The target is TsaE, a protein from Pseudomonadota that helps make the tRNA modification threonylcarbamoyladenosine. The site lies mainly across its β-strands, taking in neighbouring loops and the start of the chain.

Target sequence: MSHLIAAPDEVSLRALGRTFAAVLAPGDVVYLEGELGAGKTVFVRGILSGMGYSGVVVSPTYTLAEEYPTAAGPVVHYDLYRLQSPHELELLGMREHADGRRICLIEWPGRGQGHLPDATWVVTLCYADKGRAIAFTGQRPLPQSLAGDT

The starting design is a 74-residue minibinder: RSPLETLEEEYGITKENYEEFIKRFREIAEKSKNLQLKAKAEIMIAMLELGVKMEPAEEIKKKIEELEKKVEKQ

This is the structural model for those sequences.
Amino acid sequence: MSHLIAAPDEVSLRALGRTFAAVLAPGDVVYLEGELGAGKTVFVRGILSGMGYSGVVVSPTYTLAEEYPTAAGPVVHYDLYRLQSPHELELLGMREHADGRRICLIEWPGRGQGHLPDATWVVTLCYADKGRAIAFTGQRPLPQSLAGDT
Amino acid sequence: RSPLETLEEEYGITKENYEEFIKRFREIAEKSKNLQLKAKAEIMIAMLELGVKMEPAEEIKKKIEELEKKVEKQ
Repeated sequence: MSHLIAAPDEVSLRALGRTFAAVLAPGDVVYLEGELGAGKTVFVRGILSGMGYSGVVVSPTYTLAEEYPTAAGPVVHYDLYRLQSPHELELLGMREHADGRRICLIEWPGRGQGHLPDATWVVTLCYADKGRAIAFTGQRPLPQSLAGDT
Repeated sequence: RSPLETLEEEYGITKENYEEFIKRFREIAEKSKNLQLKAKAEIMIAMLELGVKMEPAEEIKKKIEELEKKVEKQ
């Protein structure tokens, strides 16, 4: 069962991403749901930070994909907002990246519906009165640190 | 004016249909074979339980019917 976890500011949203990173393993496919400006890329920066990546993280809105080496292995961050056709997913190497060895983080997964690997996690970012509220849905239970009661 | 009277007047959400909505979303989540579908149902449950981003009861009912159709077609 999912619960909404508060992230009142950008710092807390990044920290939540850092905590969530500990749940992820090679082969995981994370769908990032939320409206434009909901903080999906901020959350991704938190995830990468939690996996030990300390370099520059750029939004892949125009490049559609960026790959990052991390202590947990390679992570590919997709942003499908500008996806024009399913063929573009082949050009991005989506099939090759969903090989069980990488972690895939996919923003705007609805744009690639029917052509993406199945999600192992869905993270939903919602606007809230103060900041954001985040929910996690997965095939595995959340650790206690994310099963939060706030 | 009480919070319950406000919910009914502004959104059409009564104790009875609130319980119905929660029950139907839980069934959708349990029957879903697709994680995105399960996530949509679970988010609606969480929003209803916390009173966050409340929608009119008719809109919630439409979302339930849409998700139920998807469960039936899976």

Every structure and binding effect described here is computed, and however reasonable it looks, none has been measured.

The binder lays its third helix along the site. Binder L35 sits against target residues A119 to V122, T137 and G138, and farther along the helix, binder A46 and L50 meet target L4. Each variant is built on the best design so far, the incumbent, and compared with it.

The first variant changes the binder's K to Y at position 38 and L to V at position 50, and the pair is predicted to be harmless. Y38 keeps the lysine's packing on target T137 and adds a hydrogen bond to the backbone of target M1. The shorter V50 loses hold of target L4, and binder E42 loses its contacts with target S2. Gains and losses may cancel, and the starting design stays the incumbent.

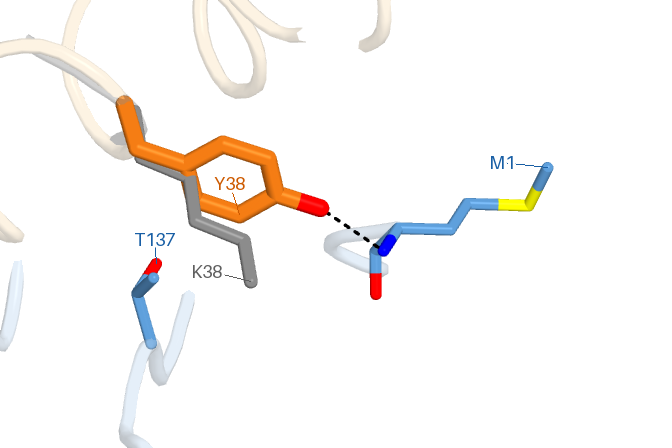
K to Y at position 38 near target M1 and T137, with the old side chain gray, the new one orange and target residues blue. Throughout, dashed lines are the polar contacts of just the one model drawn; the text counts only contacts that most of the models share.

With K to F at position 38, the binder is less likely to bind, by the model. The lysine rested against target T137, whereas this variant finds no reliable placement. Phenylalanine lacks the hydroxyl of tyrosine, so this position may need a polar tip, though the tyrosine variant also differed at position 50.

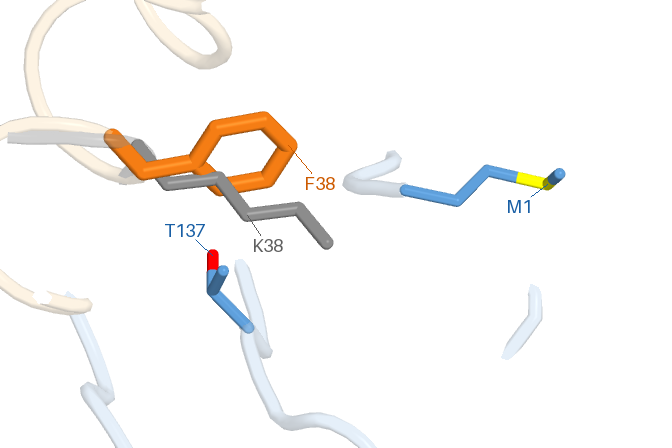
K to F at position 38, with target M1 and T137.

L to Q at position 50 is predicted to boost binding. Leucine only packed against target L4. Glutamine keeps that packing and hydrogen-bonds to target H3 and the L4 backbone, while binder V52 also settles against L4. An amide probably suits this spot because the target offers polar groups right beside a hydrophobic side chain. This variant becomes the incumbent.

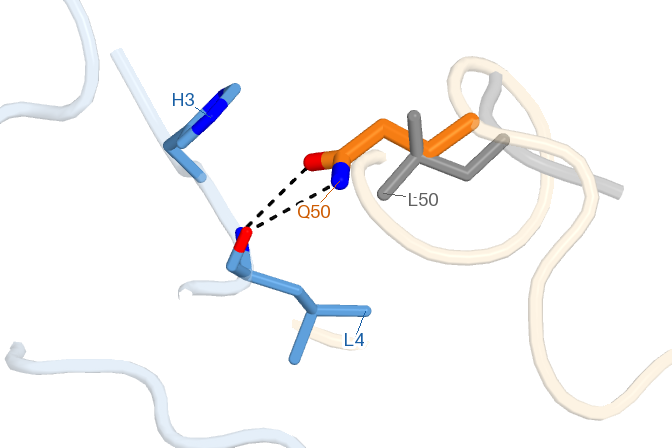
L to Q at position 50, with target H3 and L4.

Changing L to K at position 35 is predicted to be severely damaging. The leucine nestles among target A119, T120, W121, V122, T137 and G138, and with lysine the model cannot place the binder convincingly. A charge in this snug patch would probably give up water without gaining a partner.

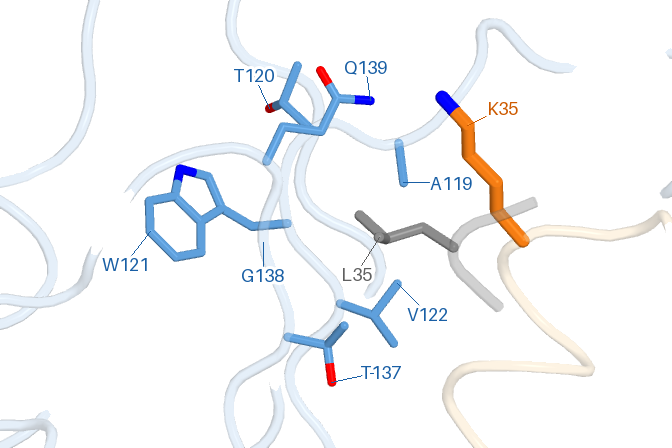
L to K at position 35, with target A119 to V122 and T137 to Q139.

Q to E at position 36 is predicted to be tolerated, with no gain to displace the incumbent. Glutamine packed on target Y31 and hydrogen-bonded to target E33. Glutamate keeps the packing but brings its negative charge close to that of E33. The contacts do not explain why this costs so little.

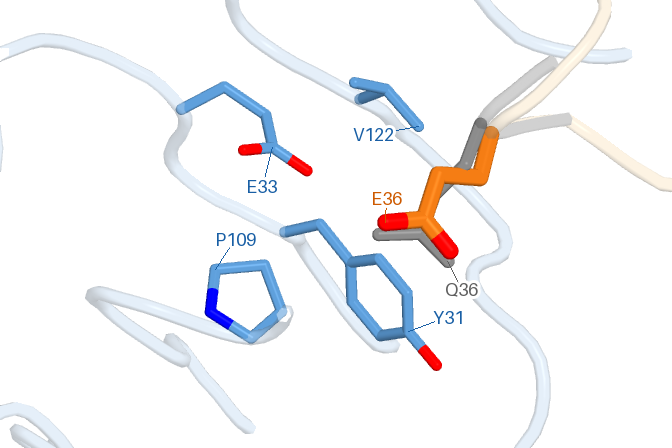
Q to E at position 36, with target Y31, E33, P109 and V122.

The next variant combines A to V at position 39 with A to M at position 46, and it is far less likely to bind, by the model. In the incumbent, A39 fits against target V122 and T137, and A46 against target H3 and L4. The variant has no dependable binding arrangement. Larger side chains may prop the helix off the surface, but either substitution could be responsible.

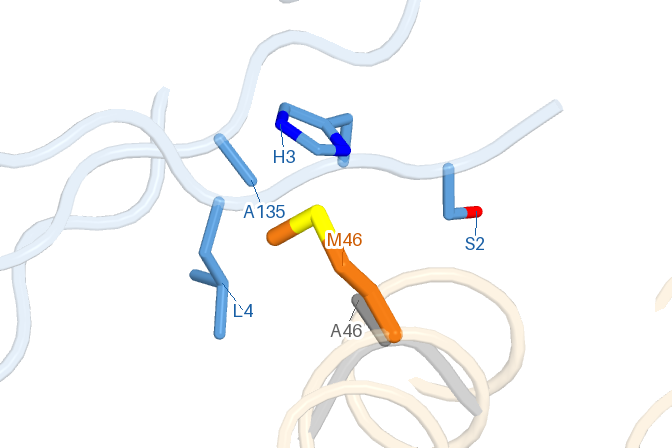
A to M at position 46, overlaid on the earlier design's pose, with target S2, H3, L4 and A135.

Together, A to R at position 46 and K to F at position 53 are predicted to diminish binding sharply. A46 lay against target H3 and L4, while K53, in the loop after the helix, only grazed target E35, C126 and Y127. The model offers no trustworthy complex for the variant. Crowding at position 46 is again plausible, although removing the lysine may also matter.

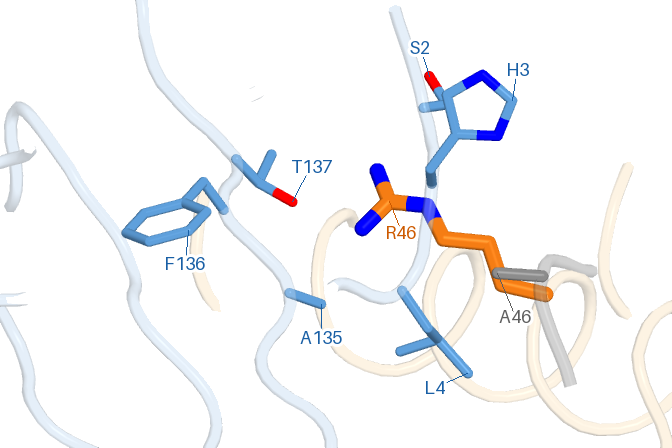
A to R at position 46, with target S2 to L4 and A135 to T137.

M to W at position 47 is predicted to be harmful. Methionine touches both target L4 and C126, but tryptophan keeps only C126. Binder I43 trades target A135 for L4 and C126, and binder L35 loses target A119. These shifts suggest that the rigid ring nudges the whole helix, where flexible methionine adapts to the space.

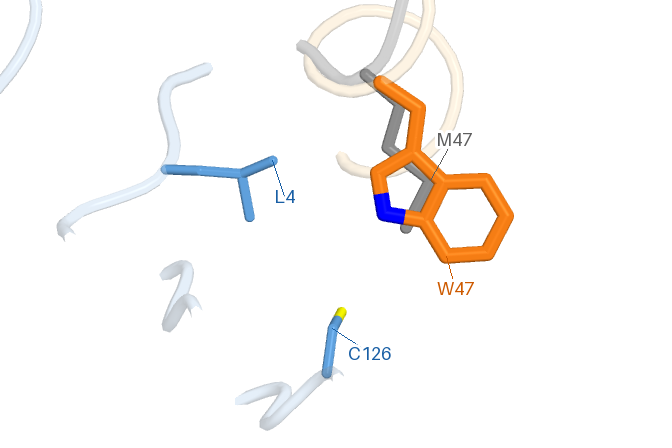
M to W at position 47, with target L4 and C126.

K to E at position 53 leaves the binder less likely to bind, by the model. The lysine made only glancing contacts, whereas glutamate packs on target Y127 and hydrogen-bonds to its backbone. A likely cost is the replacement of a positive charge with a negative one near target E35. An added hydrogen bond need not make a better design.

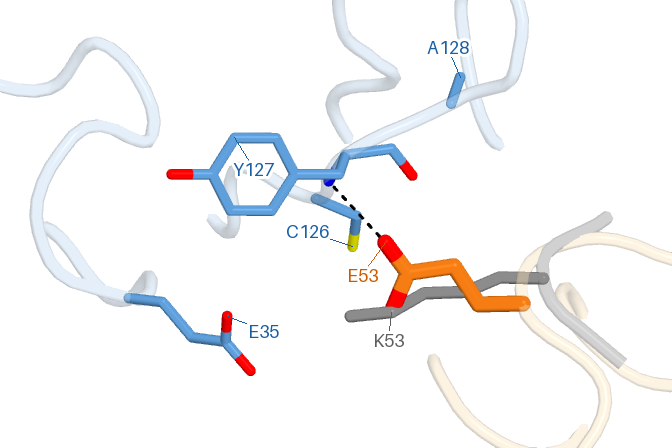
K to E at position 53, with target E35, C126, Y127 and A128.

The model predicts that A to G at position 39 is highly damaging. Glycine removes the methyl group that sat against target V122 and T137, and no credible placement remains. It also makes a helix more flexible, so lost packing and a less stable helix could both contribute.

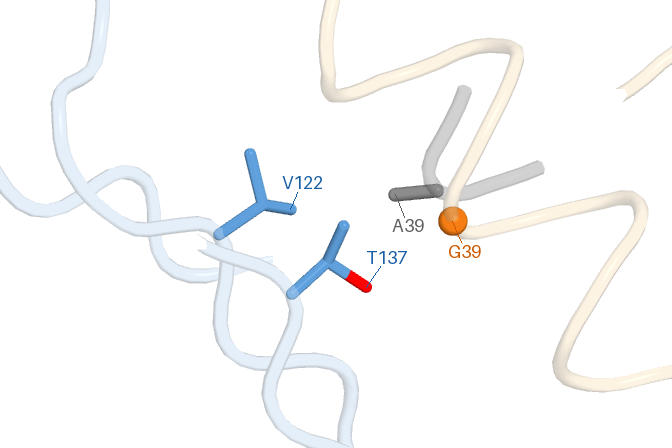
A to G at position 39, with target V122 and T137.

Pairing E to K at position 8 with Q to R at position 36 is predicted to be advantageous. Position 8, in the first helix, makes no lasting target contact with either side chain. R36 keeps the packing on target Y31, packs on target E33 as well, and replaces the hydrogen bond to E33 with a salt bridge. That charge pair is the likelier source of the gain, though it is not tested alone. Both substitutions pass into the new incumbent.

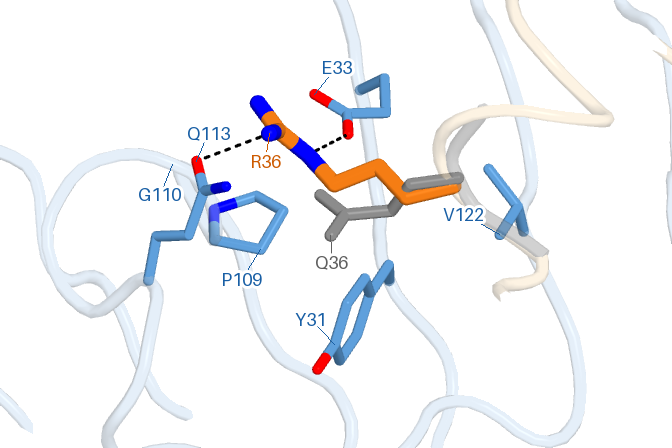
Q to R at position 36, with target Y31, E33, P109, G110, Q113 and V122.

A to S at position 46, made alongside V to L at position 52, is predicted to diminish binding. Both binder positions still pack on target L4, but binder Q50 no longer does. The added hydroxyl or the longer leucine may disturb the fit around L4, and this variant cannot tell us which.

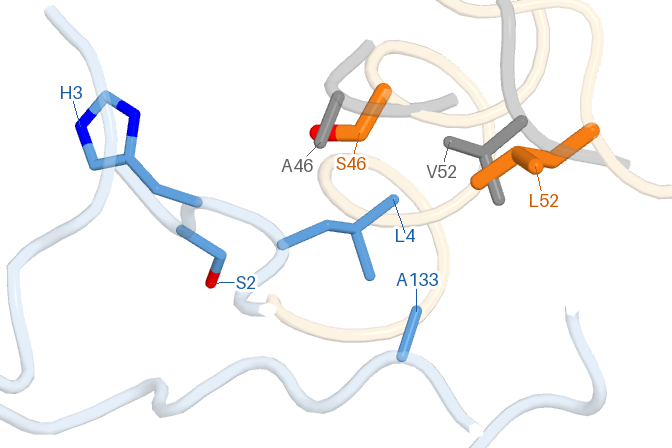
A to S at position 46 and V to L at position 52, with target S2, H3, L4 and A133.

For I to V at position 43, the prediction is a helpful change. Isoleucine touched target L4 and T124, while valine, one carbon smaller, touches only T124. The lost contact does not itself explain a gain, but less bulk may let the helix seat more comfortably. The variant takes over as the incumbent.

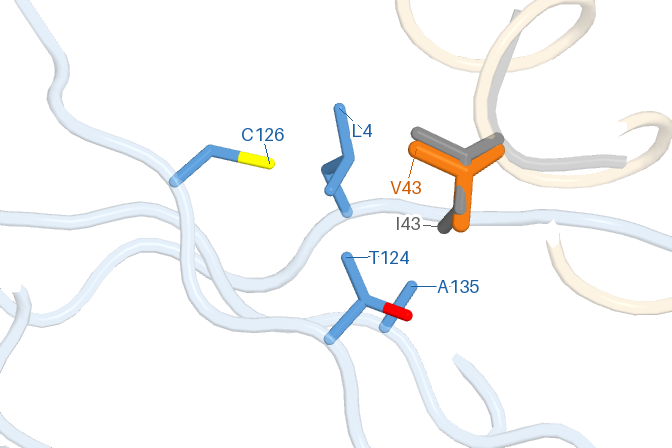
I to V at position 43, with target L4, T124, C126 and A135.

A variant with R to S at position 36 and E to A at position 42 is less likely to bind, by the model. Serine barely reaches target Y31 and E33, giving up the arginine's packing and salt bridge. Position 42 merely brushes target S2 and T137 both before and after, which points toward position 36 as the probable cause.

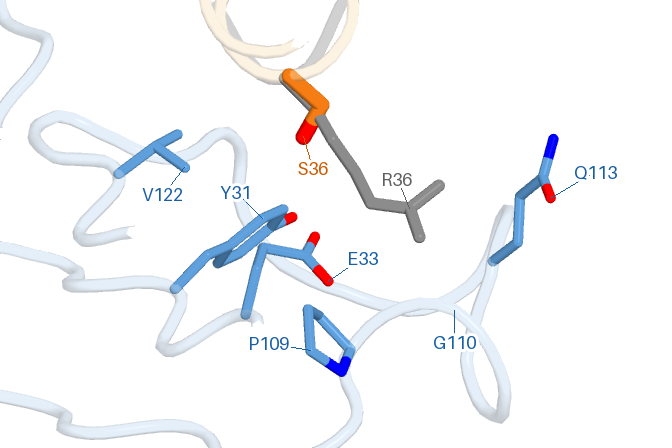
R to S at position 36, with target Y31, E33, P109, G110, Q113 and V122.

E to S at position 42, on its own, is predicted to be harmless. The glutamate's faint contacts with target S2 and T137 give way to a backbone hydrogen bond with S2. The incumbent stays. The glutamate side chain appears dispensable, which supports attributing the previous loss to position 36.

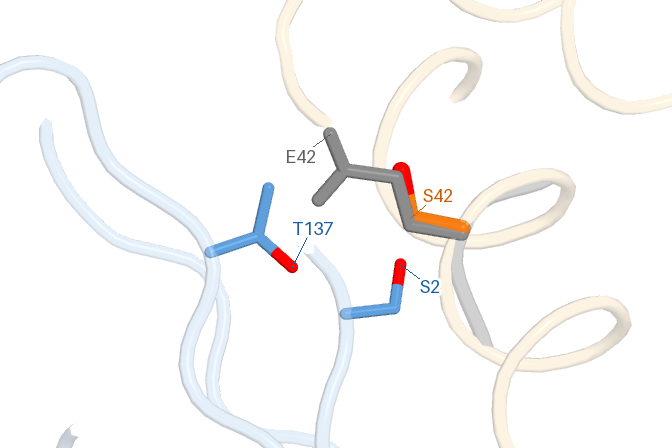
E to S at position 42, with target S2 and T137.

L to N at position 35, together with A to L at position 46, is predicted to be very harmful. L35 filled the patch around target W121 and V122, and A46 lay close against target H3 and L4, but the variant cannot be positioned with any confidence. Polarity at position 35 and bulk at position 46 each echo earlier predicted losses, so either or both may be at fault.

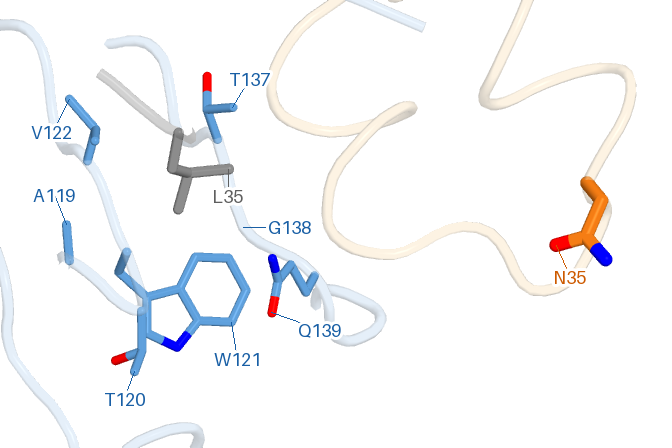
L to N at position 35, overlaid on the earlier design's pose, with target A119 to V122 and T137 to Q139.

The best design overall is the incumbent that carries E to K at position 8, Q to R at position 36, I to V at position 43 and L to Q at position 50. By the model, it is far more likely to bind than the starting design, and its interface is predicted with confidence.

Final sequence: RSPLETLKEEYGITKENYEEFIKRFREIAEKSKNLRLKAKAEVMIAMLEQGVKMEPAEEIKKKIEELEKKVEKQ

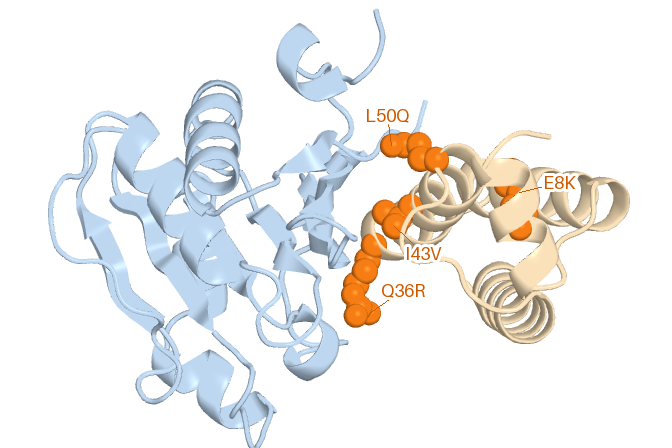
The whole final complex, with the target pale blue, the binder pale orange and side chains that differ from the start as orange spheres.

For this target, the predictions favor a helix with a close-fitting, nonpolar face. That means leucine at binder position 35 in the patch around target W121 and V122, alanine at 39 against target V122 and T137, valine at 43 against target T124, and methionine at 47 against target L4 and C126. Alanine at 46 and valine at 52 complete the packing on target L4. Every replacement at 46 is predicted to diminish binding, though each comes with a second substitution.

Around that face, the predictions favor polar side chains matched to their partners: glutamine at binder position 50 for target H3 and the L4 backbone, arginine at 36 for target E33, and lysine at 53, which forms a salt bridge with target E35 in the final model. Position 42 has room for variation. The predictions argue against a charged or polar residue at 35, phenylalanine at 38, glycine at 39, tryptophan at 47, glutamate at 53 and, less certainly, added bulk at 39 or 46.